The starting design was an antibody Fv modelled against the UPF0235 protein DYQ86_13920, and it had no reliable position on that target. Every structure and binding effect described here is a computational prediction, not a measurement.

Target: MKSPEREPLPFLRQTAEGVTLAVRAQPGAKKTSVLGIYGEGASAQLKIAVQAPPIEGRANEALIAFLADAFSLPRRDVTLVAGETHRSKVFLLRGLTLPQAEQTVARQK

Starting design: VH: QVQLVQSGAEVKKPGSSVKVSCKASGGTFSKYAISWVRQAPGQGLEWMGGILPIIGSANYAQKFQGRVTITADESTSTAYMELSSLRSEDTAVYYCARNDSSKSYGFGIWGQGTMVTVSS VL: DIQMTQSPSTLSASVGDRVTITCRASRDIYNLLAWYQQKPGKAPKLLIYLANKLQSGVPSRFSGSGSGTEFTLTISSLQPDDFATYYCQQSDESGPYTFGGGTKVEIK

Here is the predicted structure of the unmutated complex.
């Protein structure tokens, strides 16, 4: 029986290897933090301000470090699988289940 | 090795809409953003918007917000750009373009262009 | 929106000349700048990305420099194949990607 007030998080998807997370990056911030949800419906993304300039992968490295810490994963288990040169990005969070990832996102902010 | 092949030239009346397709072949489609760039005759290049197909999220240049819709179909490896409420100023060649590798911050791969003529 | 100001708009040169084209951004874009070459009736061709990195297959006589708001494309010794229009583009990760107005390099 599903919780009547829990809504799906469309930016999280279960895979065989773990959970994918769709992220909308906002580089150049004073502090890396979750800003909320960007967009709507199936294309919704978790919006993250990134304390890094938007140059040559620095935002990606900062995001990998932030996500690894937030999801309690070693960095090698957080991989960028799409959008390397785009602010919309998809990361694989290896070894997580969807409920684990949802619980972690609920704790942000 | 990735190629972008666009749909053919179109002649349109003012006030109508045009939808241009951009089919990718020879490589991965879904993880690379596809951008749309236009060029009016004798004029410079103008970025209209782009989409990351695996997410389906599009973003647009402010000038085109509200008139342009960019979509992607992963099953056919095809991106689309639809421009509505056409005016004579929309007469241009429309290109799709993308990065040629995940580490490139430029458009290394371009479609052949689609001429759209808007005339009364 | 970031405005890209490119100069000169037209440049007359001879084969063998050193050609310099400049591009100014209205705000700091770090090194997120690309240069393109375009010939009539053809799609643009990427020459330089990240301000100074040469695209594969582009001759080494092309080079880029600059960061922040000021950028330069240099052709060290102009060849007949280099008569074309050149565009800079700020290449922020998500756009909007703003192009310069172009520099037409013509034979003198």
């Amino acid at each position: 029986m599903k919780s009547p007030e829990r809504e799906p998080l469309p930016f999280l998807r279960q895979t065989a290897e773990g959970v994918t997370l769709a992220v909308r990056a906002q580089p150049g911030a004073k502090k890396t933090s979750v800003l909320g949800i960007y967009g709507e419906g199936a294309s919704a993304q978790l919006k993250i301000a990134v304390q890094a300039p938007p140059i040559e992968g620095r935002a990606n490295e900062a995001l990998i470090a932030f996500l690894a810490d937030a999801f309690s994963l070693p960095r090698r288990d957080v991989t960028l699988v799409a959008g390397e040169t785009h602010r919309s990005k998809v990361f694989l969070l290896r070894g997580l289940t969807l409920p684990q990832a949802e619980q972690t996102v609920a704790r942000q902010k | 090795q990735v190629q972008l092949v666009q749909s053919g030239a179109e002649v349109k009346k003012p006030g109508s809409s045009v939808k241009v397709s951009c089919k990718a072949s020879g490589g991965t489609f879904s993880k690379y953003a596809i951008s749309w760039v236009r060029q009016a005759p004798g004029q410079g290049l103008e970025w209209m918007g782009g989409i990351l197909p695996i997410i389906g999220s599009a973003n647009y240049a402010q000038k085109f917000q509200g008139r342009v819709t960019i979509t992607a179909d992963e099953s056919t490896s095809t991106a689309y750009m639809e421009l509505s409420s056409l005016r004579s100023e929309d007469t241009a060649v429309y290109y799709c373009a993308r990065n040629d590798s995940s580490k490139s911050y430029g458009f290394g791969i371009w479609g052949q262009g689609t001429m759209v003529t808007v005339s009364s | 929106d970031i405005q890209m100001t490119q100069s000169p708009s037209t440049l007359s040169a001879s084969v063998g000349d050193r050609v310099t084209i400049t591009c100014r951004a209205s705000r700091d874009i770090y090194n997120l700048l690309a240069w393109y070459q375009q010939k009539p009736g053809k799609a643009p061709k990427l020459l330089i990305y990240l301000a100074n990195k040469l695209q594969s297959g582009v001759p080494s006589r092309f080079s880029g420099s600059g960061s922040g708001t000021e950028f330069t494309l240099t052709i060290s010794s102009l060849q007949p194949d280099d008569f074309a229009t050149y565009y800079c583009q700020q290449s922020d990760e998500s756009g909007p990607y703003t192009f310069g107005g172009g520099t037409k390099v013509e034979i003198k």

Residues are numbered sequentially along each chain, and the antibody's are labelled VH or VL.

## Variant 1: positions 99 and 92

The edits were VH N99T in CDR-H3 and VL D92Y in CDR-L3, where neither old residue had contacts that could be assigned. Predicted affinity increased relative to the starting design, and both edits were carried forward.

VL Y92 packed against target P54, while VH T99 grazed target T85. Aromatic rings pair well with proline, which may have helped settle the antibody, though neither edit was tested alone.

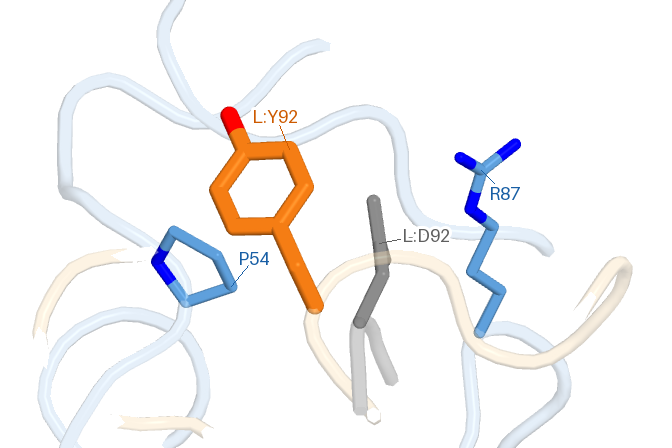
VL D92Y near target P54 and R87, with the old side chain gray, the new one orange and target residues blue. Throughout, dashed lines are the polar contacts of just the one model drawn; the description keeps to bonds found in a majority of the models.

## Variant 2: two sites in CDR-L3

VL Y92M replaced the ring on target P54. VL S94N replaced a serine that lay against target H86 and R87 and hydrogen-bonded to the latter's backbone. Bearing these substitutions, the binder was predicted to bind less strongly, and they were dropped.

No dependable pose remained. Disturbing two nearby footholds at once may have been too much for the loop.

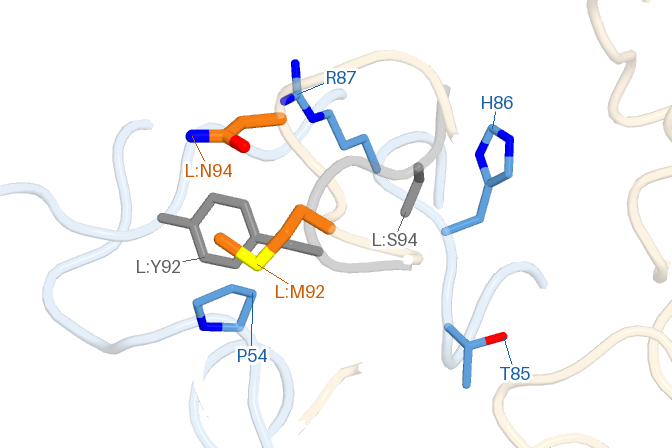
VL Y92M and S94N, laid onto the earlier pose, near target P54, H86 and R87.

## Variant 3: positions 99 and 31

VH T99N restored the original asparagine beside target T85. VL N31K changed a CDR-L1 residue that brushed target I55 and E56. The predicted interaction benefited, and this became the best design so far.

VH N99 hydrogen-bonded to target T85, and VH I54 gained packing on target A82, while VL K31 found no lasting partner. Contacts were lost from VH A33 to target H86, VH Y105 to target G57, and VL Y30 to target I55. This mixed exchange does not clearly explain the gain.

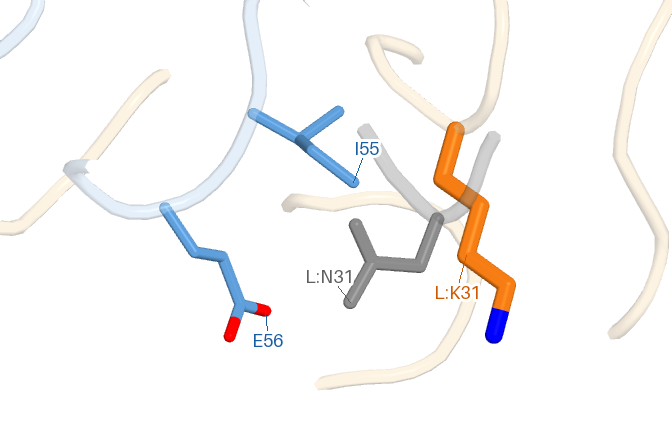
VL N31K near target I55 and E56.

## Variant 4: serines in both CDR3 loops

VH S102F replaced a serine that packed and hydrogen-bonded with target E84, and VL S94K replaced the one on target H86 and R87. Predicted affinity fell sharply relative to the best design so far, so neither was kept.

The antibody could no longer be placed reliably. Phenylalanine lacks serine's hydroxyl, and lysine may have been repelled by target R87.

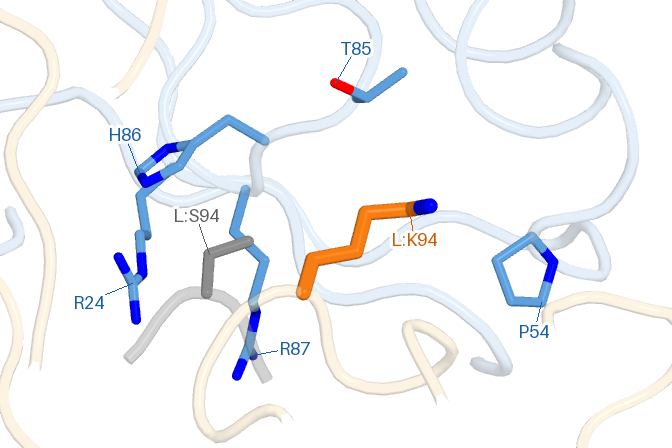
VL S94K near target R24, H86 and R87.

## Variant 5: positions 52, 102 and 94

VH L52I altered a CDR-H2 leucine resting on target S88. VH S102P and VL S94W replaced the serines at target E84 and at target H86 and R87, respectively. With these edits, the binder was predicted to bind far less strongly, and they were discarded.

The pose was again uncertain. Isoleucine's branching, proline's rigidity or tryptophan's bulk could each have spoiled the fit.

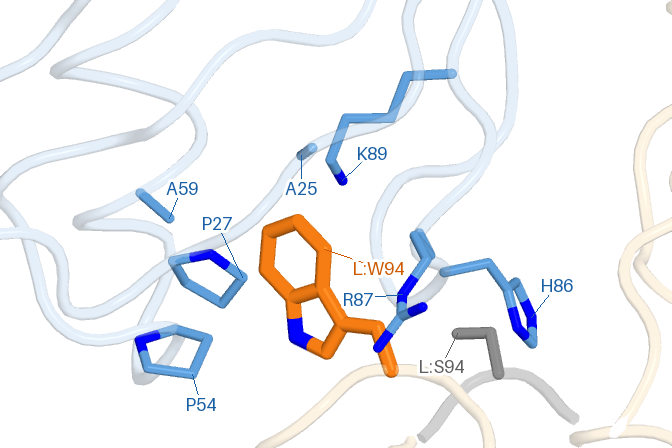
VL S94W near target P27, A59, H86 and R87.

## Variant 6: CDR-H2 and CDR-L3

VH I55L changed a residue that packed on target A22, S43, Q45, S88 and V90, with a backbone hydrogen bond to S43. VL Y92D removed the ring on target P54 from a position whose backbone bonded to target R87. VL S94L replaced the serine on target H86 and R87. The predicted interaction benefited greatly, and all three edits were carried forward.

The pose shifted. VL L94 packed against target P27, A59 and R87, with its backbone bonded to R87. VH L55 kept the old contacts except those with target S43, and VL D92 only skimmed target T85.

VH K31 gained a backbone-to-backbone bond with target G83, while VH A33 packed on target H86 and the VH G50 backbone bonded to it. Contacts from VH I54, N99 and S102 to target A82, T85 and E84, respectively, disappeared. Leucine at VL 94 plausibly covered nonpolar surface beyond serine's reach, but the credit cannot be divided among the edits.

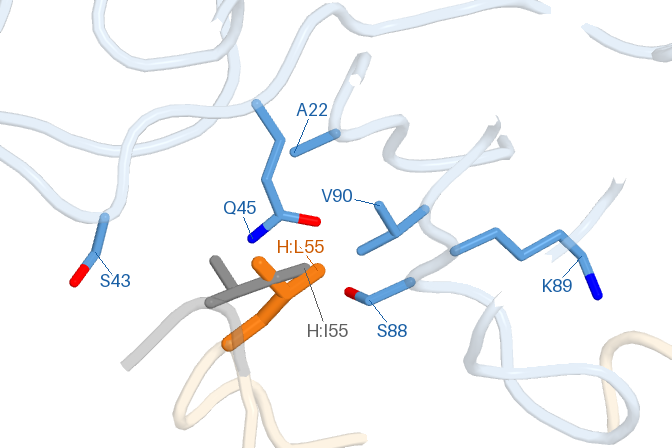
VH I55L near target A22, Q45, S88 and V90.

## Variant 7: positions 57 and 93

VH S57D changed a CDR-H2 serine hydrogen-bonded to target R24, Q45 and S88, and through its backbone to target H86. VL E93Q neutralized a glutamate that bonded to target N60 and the backbone of target A59 and N60. Predicted affinity dropped steeply, and the variant was set aside.

VH D57 formed a salt bridge with target R24 but lost target Q45, and VH G50 released target H86. VL Q93 kept most contacts but lost the bond to the target N60 side chain. The salt bridge apparently did not make up for the disrupted hydrogen bonds.

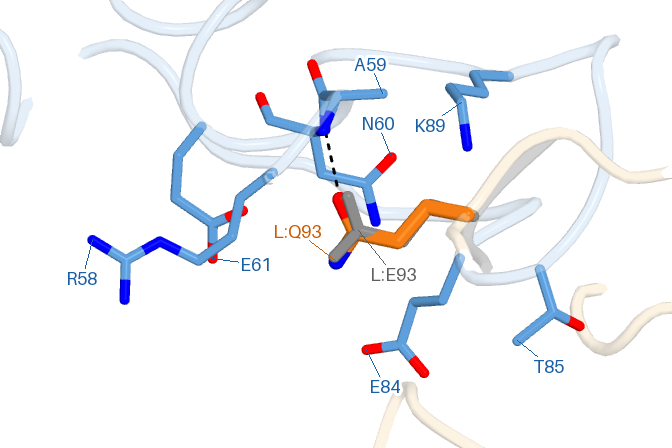
VL E93Q near target A59, N60 and K89.

## Variant 8: positions 51 and 96

VH I51L and VL P96L changed residues in only light contact with target H86 and R87, respectively. Bearing them, the binder was predicted to bind much less strongly, and neither was retained.

No trustworthy pose emerged. Such marginal contacts hardly explain this, but either residue might have supported its loop's shape.

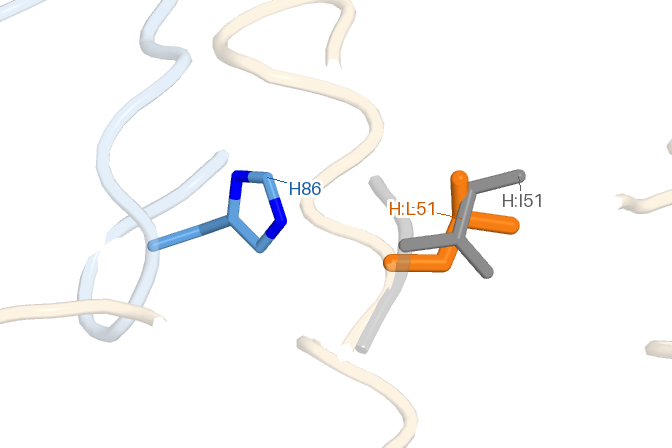
VH I51L, laid onto the earlier pose, near target H86.

## Variant 9: two VL tyrosines

VL Y30K replaced a ring lying on target E56 and G57. VL Y97S replaced one that packed on target T85 and hydrogen-bonded to its backbone. The predicted interaction suffered, and the edits were dropped.

VL K30 packed only on target E56, and VL S97 had no stable contact. VH N59 gained a hydrogen bond to target H86, but VL L94 lost its packing on target R87. Serine was probably too short to stand in for tyrosine, and lysine formed no salt bridge to compensate.

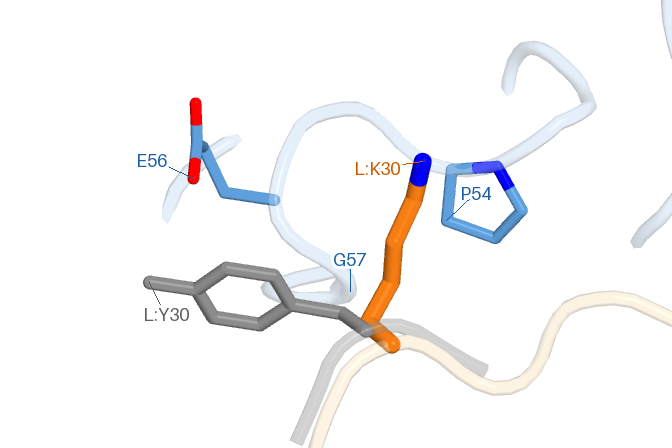
VL Y30K near target E56 and G57.

## Variant 10: two CDR-H2 leucines

VH L52R replaced the leucine on target A82, G83, H86 and S88. VH L55Y replaced the one on target A22, Q45, S88 and V90. Predicted affinity decreased greatly relative to the best design so far, which stayed in place.

The antibody adopted a different pose, with VH R52 just reaching target A82 and VH Y55 packing on target A82, S88, K89 and V90. The larger, more polar side chains probably could not fit where the leucines had sat.

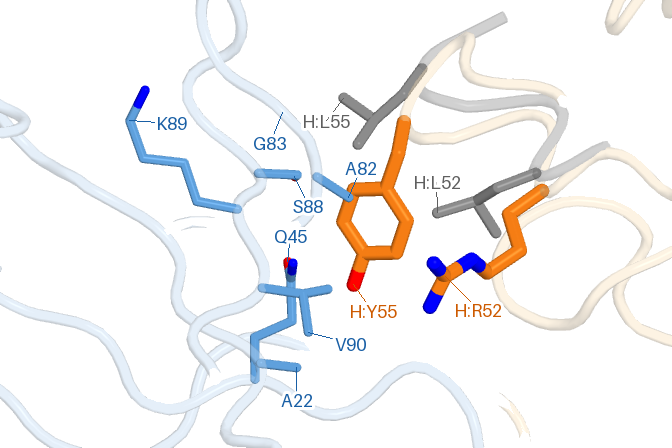
VH L52R and L55Y, with the old binder laid onto the new pose, near target A82, S88 and V90.

## Variant 11: CDR-H2 and CDR-L1

VH S57T added a methyl group to the serine linking target R24, Q45, H86 and S88. VL Y30D and L32D replaced residues that both packed on target G57, with the tyrosine also on target E56. The resulting binder was predicted to bind far more weakly and was discarded.

VH T57 kept only its bond to target S88, and VL D30 had no persistent contact. VL D32 formed a salt bridge with target R58, while VL G95 lost its backbone bond to target R87. Again, a new charge pair seemed poor compensation for lost packing and hydrogen bonds.

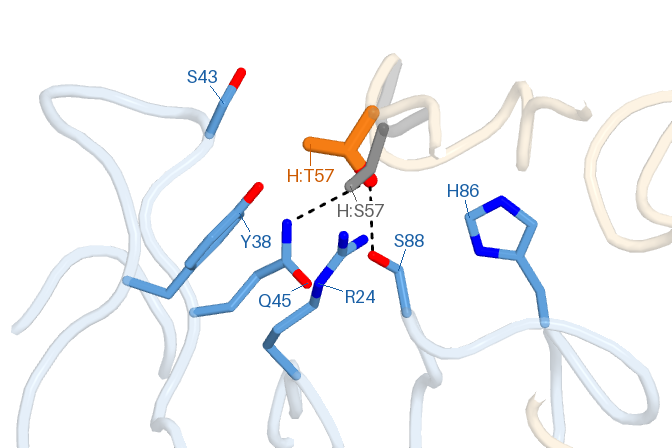
VH S57T near target R24, Q45, H86 and S88.

## Variant 12: positions 33, 59 and 30

VH A33L enlarged the CDR-H1 alanine on target H86. VH N59S shortened a residue skirting target R24, H86 and R87, and VL Y30T removed the ring on target E56 and G57. The predicted interaction suffered badly, so none was kept.

The model gave no reliable placement. Crowding at target H86 and loss of the tyrosine's broad face are both plausible causes.

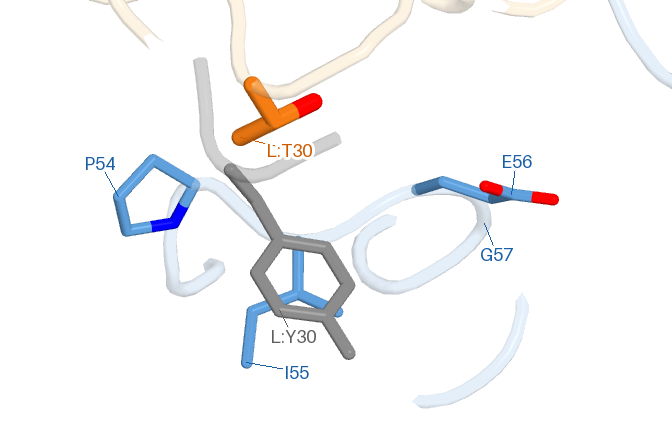
VL Y30T near target E56 and G57.

## Variant 13: positions 31 and 93

VH K31L changed a residue that packed on target A82 and bonded backbone to backbone with target G83. VL E93D shortened the glutamate at target A59 and N60. Predicted affinity fell a long way, and the edits were dropped.

Both positions kept their contacts, and VL D93 even added packing on target A59. The contacts do not explain this result.

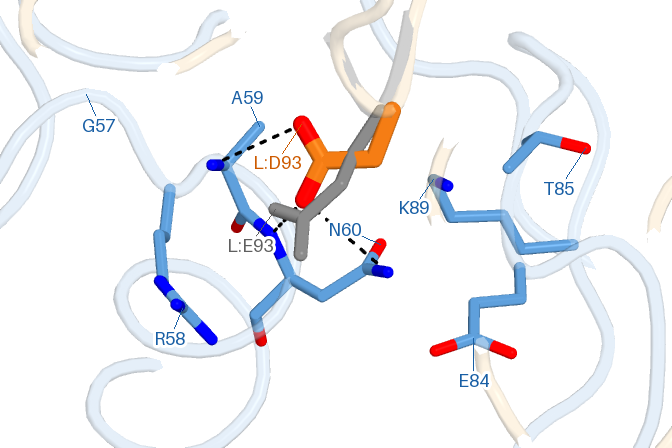
VL E93D near target A59, N60 and K89.

## Variant 14: positions 52 and 94

VH L52F replaced the leucine on target A82, G83, H86 and S88, and VL L94Y replaced the one on target P27, A59 and R87. Bearing these rings, the binder was predicted to bind much less strongly, and it was not carried forward.

It had no settled pose. One or both sites may have been too tight for a rigid aromatic side chain.

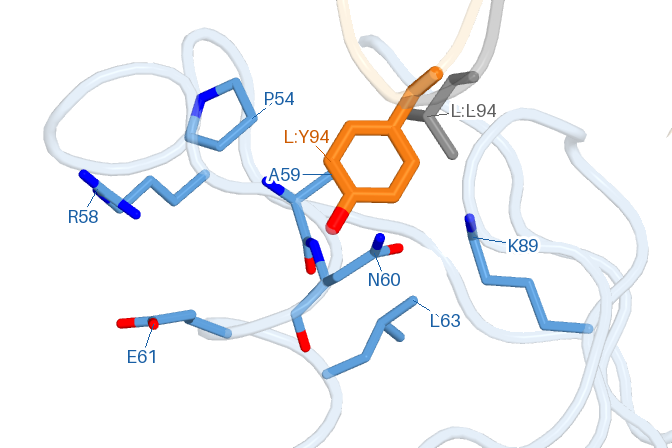
VL L94Y, laid onto the earlier pose, near target A59, N60 and K89.

## Variant 15: positions 52 and 32

VH L52F, at the leucine beside target H86 and S88, was paired this time with VL L32F, at the leucine on target G57. The predicted interaction suffered severely, and the pair was discarded.

The placement was again unreliable. The recurrence casts suspicion on phenylalanine at VH 52, although it was never tested alone.

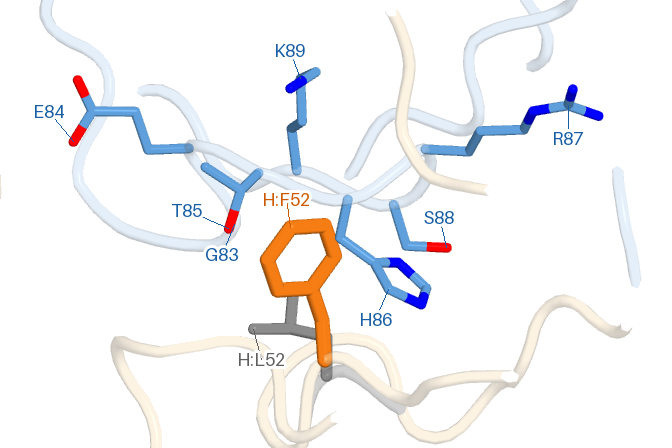
VH L52F, laid onto the earlier pose, near target G83, H86 and S88.

## Variant 16: positions 58, 30 and 94

VH A58I enlarged a residue whose backbone bonded to target R24. VL Y30S removed the ring on target E56 and G57, and VL L94W enlarged the leucine on target P27, A59 and R87. Predicted affinity decreased sharply, and the best design so far was retained.

No convincing pose was found. Added bulk at VH 58 or VL 94, or lost packing at VL 30, could have been responsible.

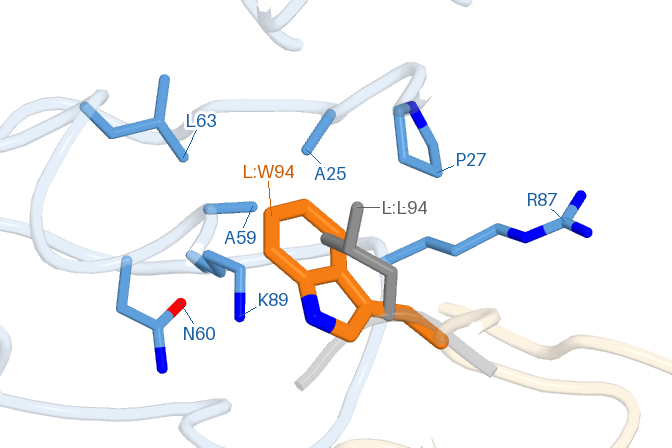
VL L94W near target P27, A59 and R87.

## Variant 17: positions 30 and 94

VL Y30S and L94W were made without the VH edit, again changing the contacts at target E56 and G57 and at target P27, A59 and R87. This binder was predicted to bind far less strongly and was dropped.

Its pose was also uncertain. The VL pair therefore sufficed for the loss without VH A58I, perhaps by emptying one site and overfilling the other.

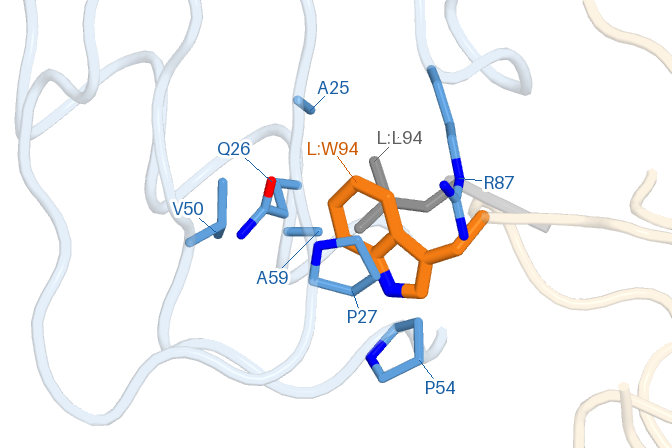
VL L94W near target A25, P27, A59 and R87.

## What the target wants from a binder

The best design overall was variant 6, which had a confidently modelled interface and was predicted to bind far better than the start. Because VH 99 and VL 92 had reverted, it differed only by VH I55L, VL N31K and VL S94L.

Final design: VH: QVQLVQSGAEVKKPGSSVKVSCKASGGTFSKYAISWVRQAPGQGLEWMGGILPILGSANYAQKFQGRVTITADESTSTAYMELSSLRSEDTAVYYCARNDSSKSYGFGIWGQGTMVTVSS VL: DIQMTQSPSTLSASVGDRVTITCRASRDIYKLLAWYQQKPGKAPKLLIYLANKLQSGVPSRFSGSGSGTEFTLTISSLQPDDFATYYCQQSDELGPYTFGGGTKVEIK

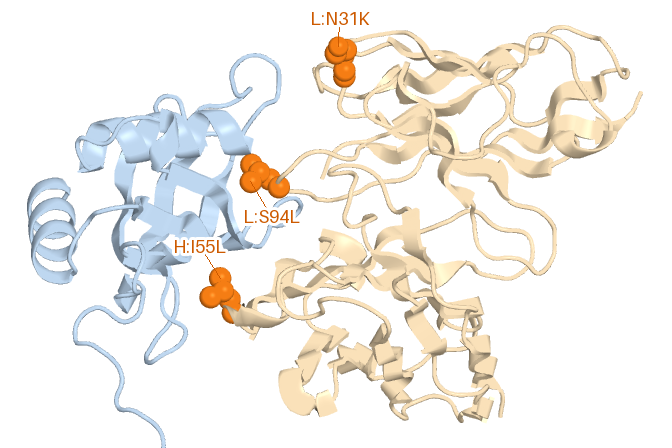
The final complex, with the target pale blue, the binder pale orange and side chains that differ from the start shown as orange spheres.

The predictions favored gripping the target's 83–87 loop and its neighboring strands with CDR-H2 and CDR-L3. Leucine suited VH 52 against target A82 and H86, VH 55 against target A22 and V90, and VL 94 against target P27, A59 and R87. Small residues suited VH 33 and 57, with alanine packing on target H86 and serine bonding to target R24, Q45 and S88.

They also favored glutamate at VL 93 for target A59 and N60, tyrosine at VL 97 for target T85, and VL Y30 and L32 over target G57. Backbone hydrogen bonds from VH K31, G50 and A58 and from VL G95 completed the interface.

Edits always came in groups, so single-position preferences remain inferences. The predictions argued against putting aromatic or charged residues in place of those leucines, replacing the VL tyrosines at 30 and 97, and trading hydrogen bonds or packing for a salt bridge. Even conservative changes at VH 57 and VL 93 appeared only in variants predicted to bind much more weakly.